A binder for this papain-like cysteine protease domain from rosids had to cover a chemically mixed surface, where aromatic and aliphatic side chains lay among charged groups and exposed backbone. Burying the greasy groups can pay, but each polar group stripped of water needs a new partner.

Target sequence: SNTQSSDYLAATISGYETIPSNDEEALLKAVSQQPVSTVIDGSGYVFKYYSGGVFDGECGTEMSHAVAIVGYGINEEGTKYWLVKNSWGESWGENGYMRIKRDVDAPEGMCGLARLAFYPLA

Starting design, a 72-residue minibinder: MKIIKKYKKEIKKIVKEAKKKDPNITLLELEMEALAFLMVELKEEGEDTEKEFKKYAKDLSKYVKELLKELQ

The predicted pose of the binder on its target:
């Protein structure tokens, strides 16, 4: 019920800022303040048939598919995740969203999501 | 504008496909998808992507808005 954010959603974009590469901590701080665009390895079978749960399966780190990180959380089992909005409609994944494991050992993140991230400036 | 002109067809395809798959997609989401594509292309070409994005971000936003009007 934040009424000031509706004017902001219609606003003209004046620029973009990038987030330090390979730094999920910096990414977390940015996502806590606004949606963040990123590029993941969305090639291949795993993304095409993702249907639910916190994804922690096999993917590469090629920069082949743009998605939006719109949140983060921890599921009932204590697994940290990023909440990602895909552009493949509501029938894909969890009503158009995907949860991807967060704070993994690889600095580039699950599916390379921490390599190239940025957000718009109003 | 040079980079936008170079990838005009690809940006148009990205916007059309995203809109088709998610009719409720926002202007911001479309701009972010198009910008992400350009960031990848510039990075693979070895350019300073941060400096180039800031240089072209306003022009890209204008182009995506114009493209959406054409698709109505």
């Amino acid at each position: 019920s934040n009424t000031q954010s509706s004017d902001y959603l219609a606003a003209t974009i004046s620029g973009y800022e990038t987030i330090p590469s390979n730094d999920e901590e910096a990414l977390l701080k940015a996502v806590s303040q606004q949606p963040v665009s990123t590029v993941i390895d969305g090639s291949g079978y795993v993304f095409k048939y993702y249907s639910g749960g916190v994804f922690d399966g096999e993917c590469g780190t090629e920069m082949s598919h743009a998605v939006a990180i719109v949140g983060y959380g921890i599921n009932e089992e204590g697994t940290k995740y990023w909440l990602v909005k895909n552009s493949w409609g509501e029938s894909w994944g969890e009503n158009g969203y995907m949860r991807i494991k967060r704070d993994v050992d690889a600095p580039e993140g699950m599916c390379g999501l921490a390599r190239l991230a940025f957000y718009p400036l109003a | 504008m040079k980079i936008i002109k170079k990838y005009k067809k690809e940006i148009k395809k990205i916007v059309k496909e995203a809109k088709k798959k998610d009719p409720n997609i926002t202007l911001l989401e479309l701009e972010m998808e198009a910008l992400a594509f350009l960031m990848v292309e510039l990075k693979e070409e070895g350019e300073d992507t941060e400096k180039e994005f800031k240089k072209y971000a306003k022009d890209l936003s204008k182009y995506v808005k114009e493209l959406l009007k054409e698709l109505q």

Every structure and binding verdict here was predicted from a computed interface, and none was measured.

The binder's second helix initially lay across the target's I13, Y16, L116, F118 and P120. Its first helix and the following loop reached the target's W88 and K85, while its third helix ran along the target's G15 to E17. Each variant altered the baseline, the best binder design up to that point.

## Variant 1: positions 32, 39 and 52

The changes were M32->K, M39->K and E52->N. M32 had packed on the target's V36, S37 and P120, and M39 on its L116 and F118; E52 had no steady contact. The variant's predicted binding was weaker than that of the starting design, which remained the baseline. No reliable pose emerged. Placing two charges against largely nonpolar surface was a plausible cause, though the changes were not tested separately.

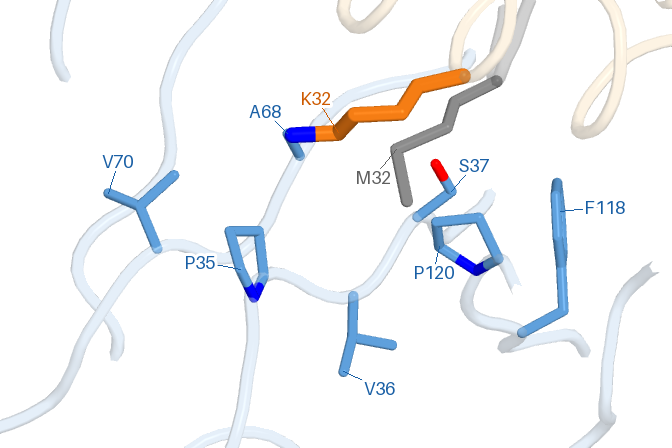
M32->K, laid onto the earlier pose near the target's V36, S37 and P120, with the old side chain gray, the new one orange and target residues blue. The close-ups each come from a single predicted structure, whose polar contacts are dashed; the text goes by what most predictions agree on, which may be fewer bonds.

## Variant 2: position 53

F53->L replaced a third-helix ring that had no steady hold on the target. With this change, the baseline was predicted to be outperformed by a wide margin, and the variant took its place. L53 packed on the target's Y16, while the binder's E31 lost its packing on target I13. The smaller, branched leucine probably fitted against the tyrosine where the rigid ring could not.

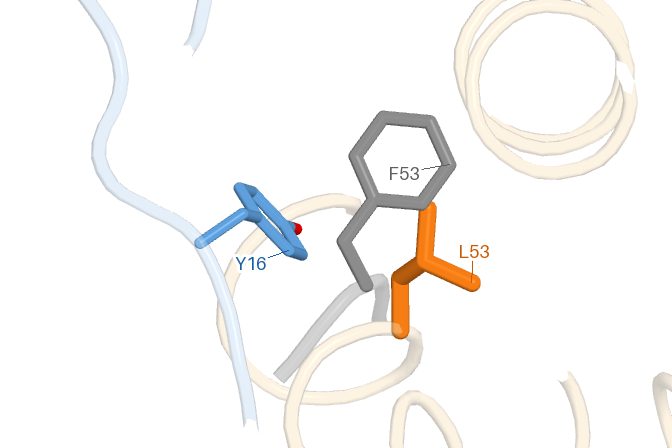
F53->L beside the target's Y16.

## Variant 3: positions 35, 50 and 62

This variant combined L35->F, E50->R and K62->R. L35 had packed on the target's Y16 and F118, while E50 grazed its Y16 and K62 its T12. The computed read was a probable loss in affinity, so the baseline stayed. F35 kept both partners, neither arginine found one, and the binder's M39 lost target F118. The larger ring may have crowded its neighbor.

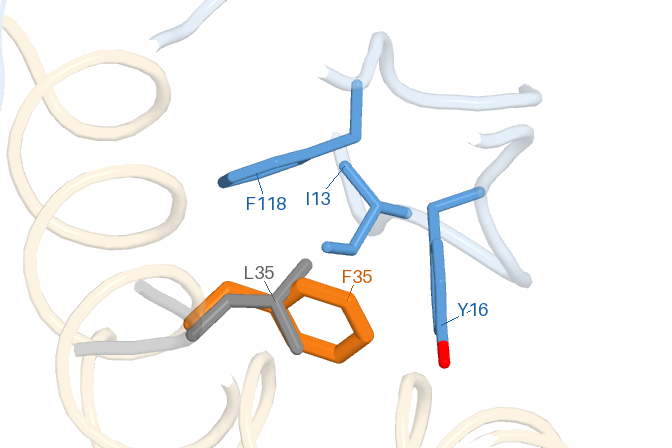
L35->F among the target's I13, Y16 and F118.

## Variant 4: positions 35, 50 and 53

L35->F came with E50->F and L53->D. Both leucines had packed on the target's Y16, L35 also on its F118, and E50 had only brushed that tyrosine. Modelled binding was far weaker than the baseline's, and the variant was dropped. F35 and D53 retained the leucines' partners, and F50 made a backbone hydrogen bond to target Y16. A carboxylate against an aromatic face is costly to desolvate, which might explain part of the loss.

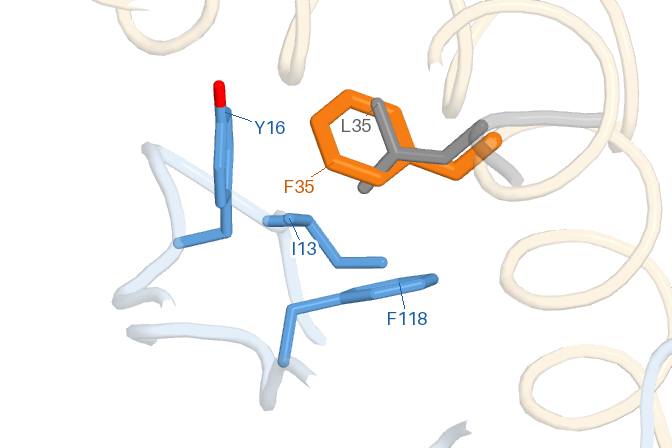
L35->F with the target's I13, Y16 and F118.

## Variant 5: positions 21 and 22

K21->M and D22->N altered the end of the first helix and the adjoining loop, where K21 had packed on the target's W88 and D22 on its G89. The baseline was predicted to be outperformed, and both changes were kept. M21 stayed on W88, while N22 hydrogen-bonded to the target's S87 backbone and packed on S87 and W88. The binder's I25 and E29 also settled on S87, and its E33 traded a hydrogen bond to S87 for one to target H65. Methionine suits an indole surface, and asparagine can donate a hydrogen bond where aspartate cannot, so either could have helped.

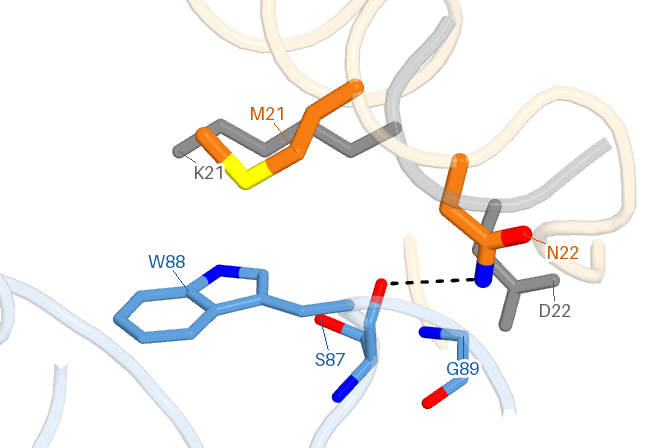
D22->N and K21->M by the target's S87, W88 and G89.

## Variant 6: positions 25, 31 and 61

The changes were I25->G, E31->K and S61->G. I25 had packed on the target's S87, E31 had skimmed its A11 to I13, and S61 had packed on I13 and hydrogen-bonded to its backbone. The prediction was a large loss in affinity, leaving the baseline in place. The model gave no trustworthy pose. The glycines removed contacting side chains and may have loosened the fold, but the charge reversal could also have contributed.

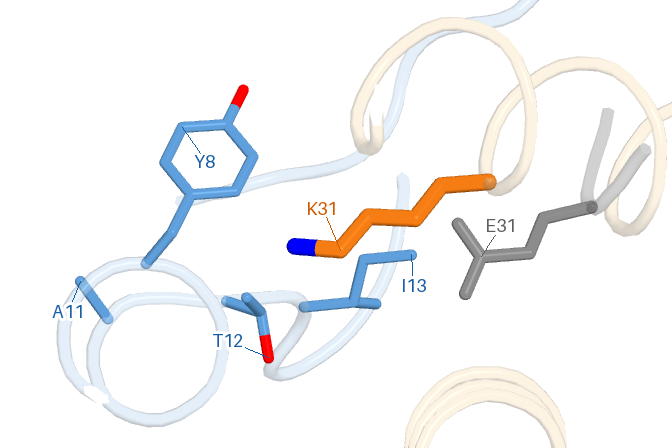
E31->K near the target's Y8, A11, T12 and I13.

## Variant 7: positions 21, 31 and 39

This variant carried M21->Y, E31->F and M39->V. M21 had rested on the target's W88, E31 lightly on its A11 to I13, and M39 on its Y16, L116 and F118. Predicted binding fell far below the baseline's, and nothing was kept. F31 packed on target I13, but Y21 hardly reached W88, V39 held only L116, and the binder's N22 lost its bond to the target's S87 backbone. Valine was probably too short, and tyrosine may have unsettled the loop.

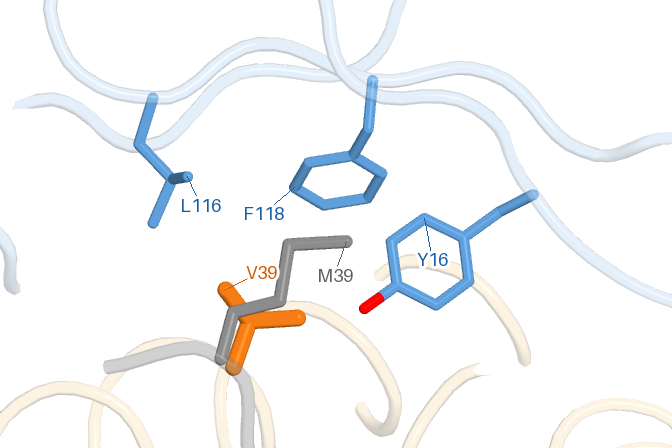
M39->V facing the target's Y16, L116 and F118.

## Variant 8: positions 27, 35 and 49

L27->G, L35->E and T49->Y were made together. L35 had packed on the target's Y16 and F118, whereas L27 only grazed its A11 and T49 its Y16. The baseline was expected to be much the better binder, and it stayed. The pose shifted, none of the new residues held a steady contact, and the binder's M32 lost target F118 and P120. Glutamate likely fitted poorly against the aromatic patch, and glycine may have weakened the helix.

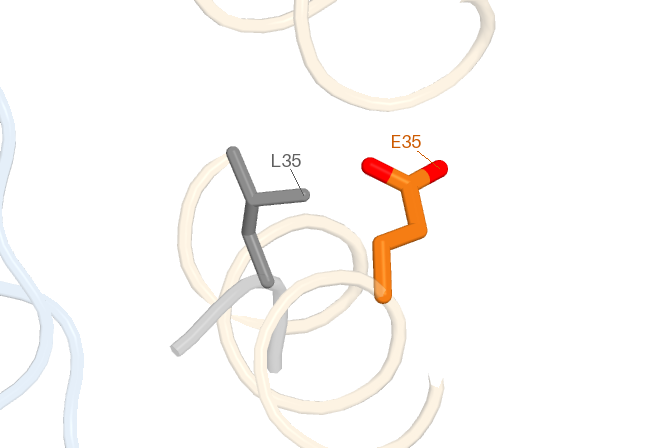
L35->E, with the old binder laid onto the new pose and no target residue close enough to draw.

## Variant 9: positions 31, 39 and 42

The second helix received E31->Q, M39->I and L42->A. E31 had brushed the target's A11 to I13, M39 had packed on its Y16, L116 and F118, and L42 had no steady contact. The computed read was a probable gain in affinity, and this became the baseline. Q31 hydrogen-bonded to the target's A11 backbone and packed on I13. I39 kept methionine's partners, and A42 made no contact. The new amide donor or the less flexible isoleucine might account for the gain.

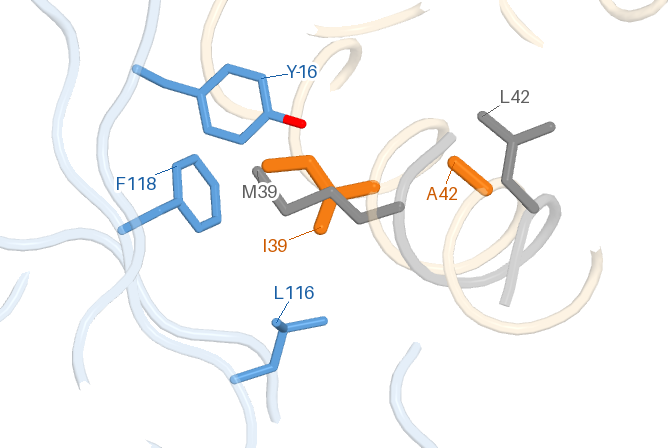
M39->I and L42->A near the target's Y16, L116 and F118.

## Variant 10: positions 21 and 22

M21->Q and N22->D replaced residues that had both packed on the target's W88, with N22 also bonded to its S87 backbone. Predicted binding was on par with the baseline, which was retained. Q21 still packed on W88, D22 lay on target G89 instead, and the binder's E29 gained packing on target K85. The asparagine's hydrogen bond therefore seemed dispensable in this combination.

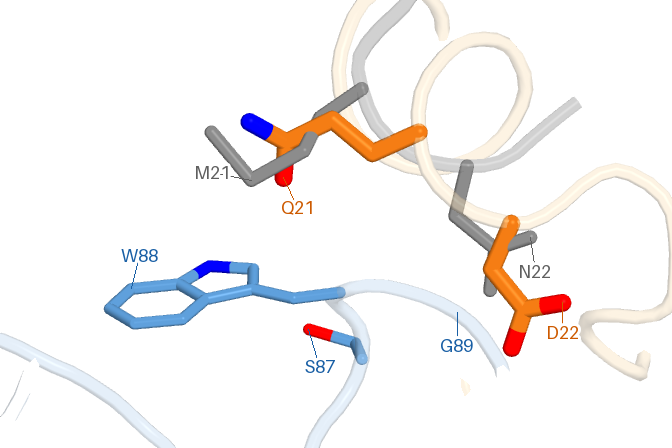
N22->D and M21->Q beside the target's S87, W88 and G89.

## Variant 11: positions 28, 62 and 65

The changes were L28->H, K62->E and K65->E. L28 had lightly touched the target's I13 and K65 its A10, while K62 had no steady partner. The variant was predicted to outperform the baseline, and all three changes were carried forward. H28 packed on S6 and A10 in a target helix, and neither glutamate made steady contact. The binder's M32 lost target F118, and its K54 lost a bond to the target's Y16 backbone. Histidine's new packing may have helped, as may the shift in charge.

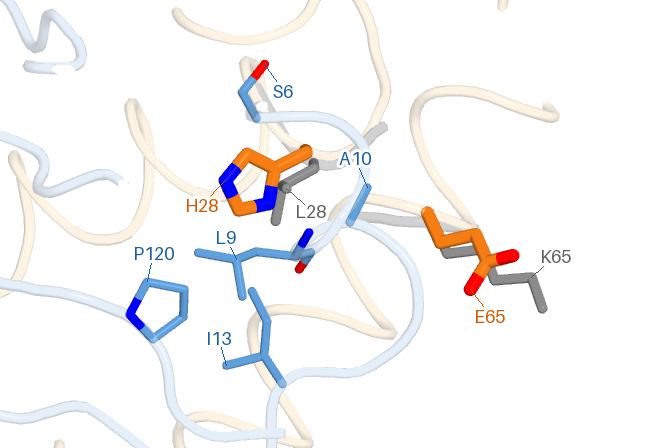
L28->H and K65->E with the target's S6, L9, A10, I13 and P120.

## Variant 12: positions 18 and 22

A18->H was paired with N22->D. A18 had no steady contact, while N22 had bonded to the target's S87 backbone and packed on S87 and W88. The prediction was a probable loss in affinity, and the baseline stood. H18 only grazed S87, D22 lay on target G89, and the binder's I25 and E29 both left S87. Since aspartate had been tolerated in variant 10, the histidine or the changed context may have mattered.

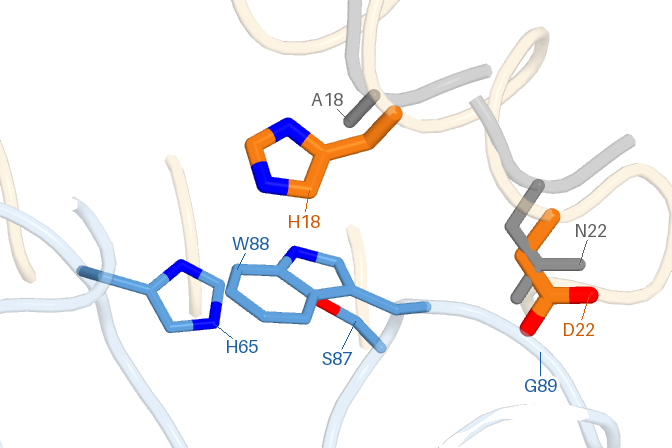
N22->D and A18->H near the target's H65, S87, W88 and G89.

## Variant 13: position 50

E50->Q neutralized a third-helix residue that had just brushed the target's Y16. Modelled binding was level with the baseline, so the change was not kept. Q50 touched Y16 just as lightly, suggesting that this charge mattered little.

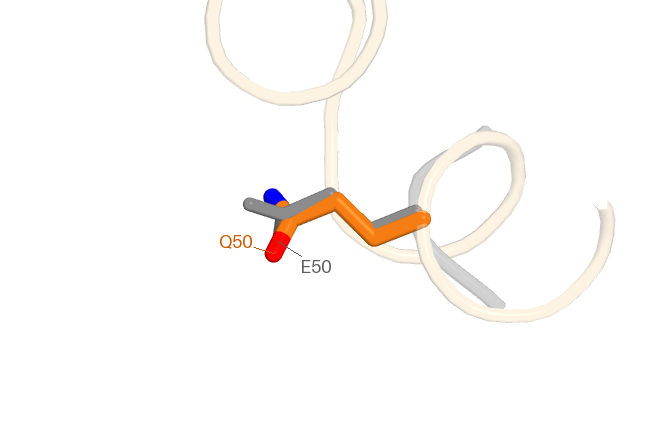
E50->Q, with no target residue close enough to draw.

## Variant 14: positions 38 and 50

L38->M accompanied E50->Q. L38 had no steady target contact, and E50 had skimmed target Y16. The baseline was predicted to be matched, and it remained. Neither replacement gained a partner, and although the binder's K54 regained its bond to the target's Y16 backbone, that brought no evident benefit.

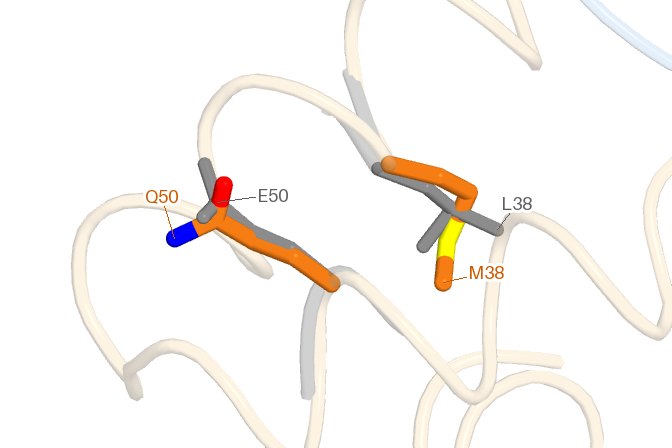
E50->Q and L38->M, with no target residue near enough to show.

## Variant 15: position 39

I39->W enlarged a side chain that had packed on the target's Y16, L116 and F118. The computed read was a large loss in affinity, and isoleucine was retained. W39 kept L116 and F118 and reached the target's T18 and A117, but left Y16. The indole was probably too bulky to seat properly, despite its wider reach.

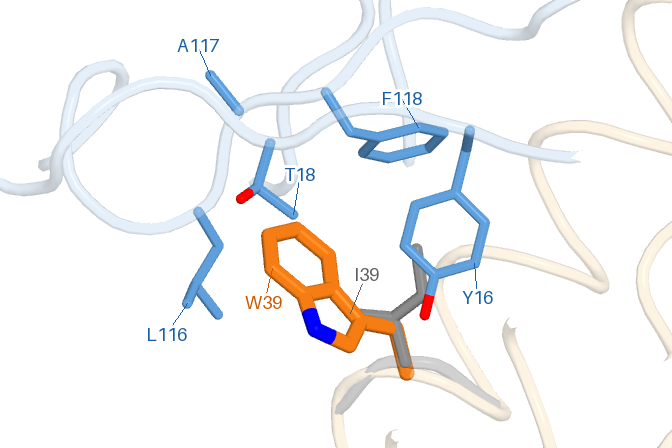
I39->W among the target's Y16, T18, L116, A117 and F118.

## Variant 16: positions 38 and 66

L38->M and E66->K altered residues without steady target contacts. Predicted binding was about equal to that of the baseline, which was kept. Neither new side chain engaged the target, consistent with both lying outside the interface.

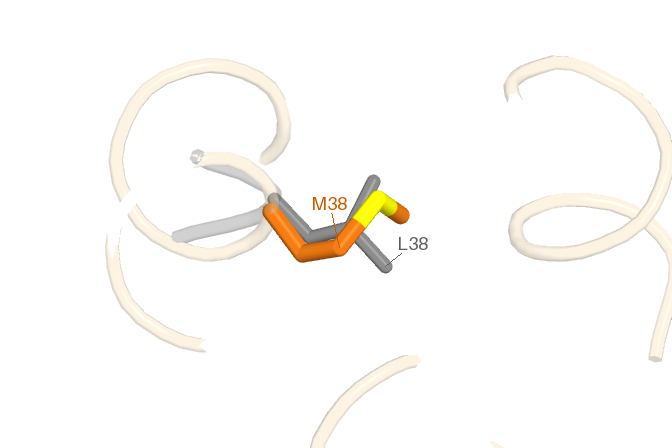
L38->M, with no target residue within drawing range.

## What the predictions favored

The best design was variant 11, which also carried the changes from variants 2, 5 and 9. It was predicted to bind far better than the start, with a confidently modelled interface.

Final sequence: MKIIKKYKKEIKKIVKEAKKMNPNITLHELQMEALAFLIVEAKEEGEDTEKELKKYAKDLSEYVEELLKELQ

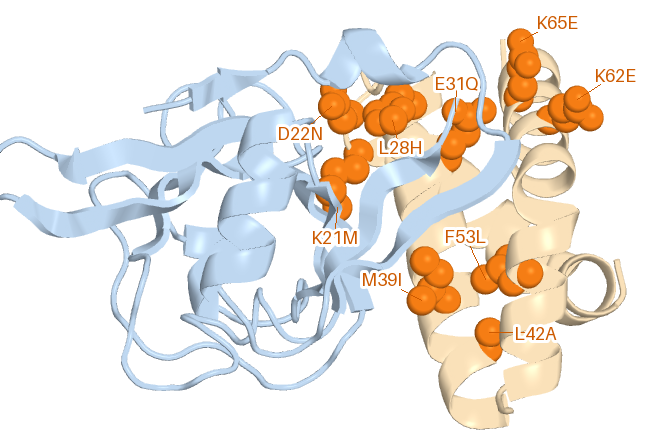
The whole final complex, with the target pale blue, the binder pale orange and side chains that differ from the start as orange spheres.

The predictions favored medium-sized nonpolar side chains at the center: binder L35, I39 and L53 around the target's Y16, with L35, A36 and I39 on its F118 and M32 on its P120. Leucine at 53 was the only gain traced to a single change.

Around that core, the favored design was more polar. Binder H28 met the target's S6 and A10, Q31 and S61 its I13, and E33 hydrogen-bonded to its H65 and A66 backbone. Binder E29 and K54 formed salt bridges with target K85 and E17. Binder M21, N22 and I25 covered the target's S87 and W88, although glutamine and aspartate together could stand in at 21 and 22. The substitutions tried at 38 and 66, and glutamine at 50, made little difference.

Tryptophan at 39 was the clearest thing to avoid. On the weaker evidence of combined changes, the predictions also disfavored charges at 32, 35, 39 or 53, phenylalanine at 35, valine at 39, and glycine at 25, 27 or 61.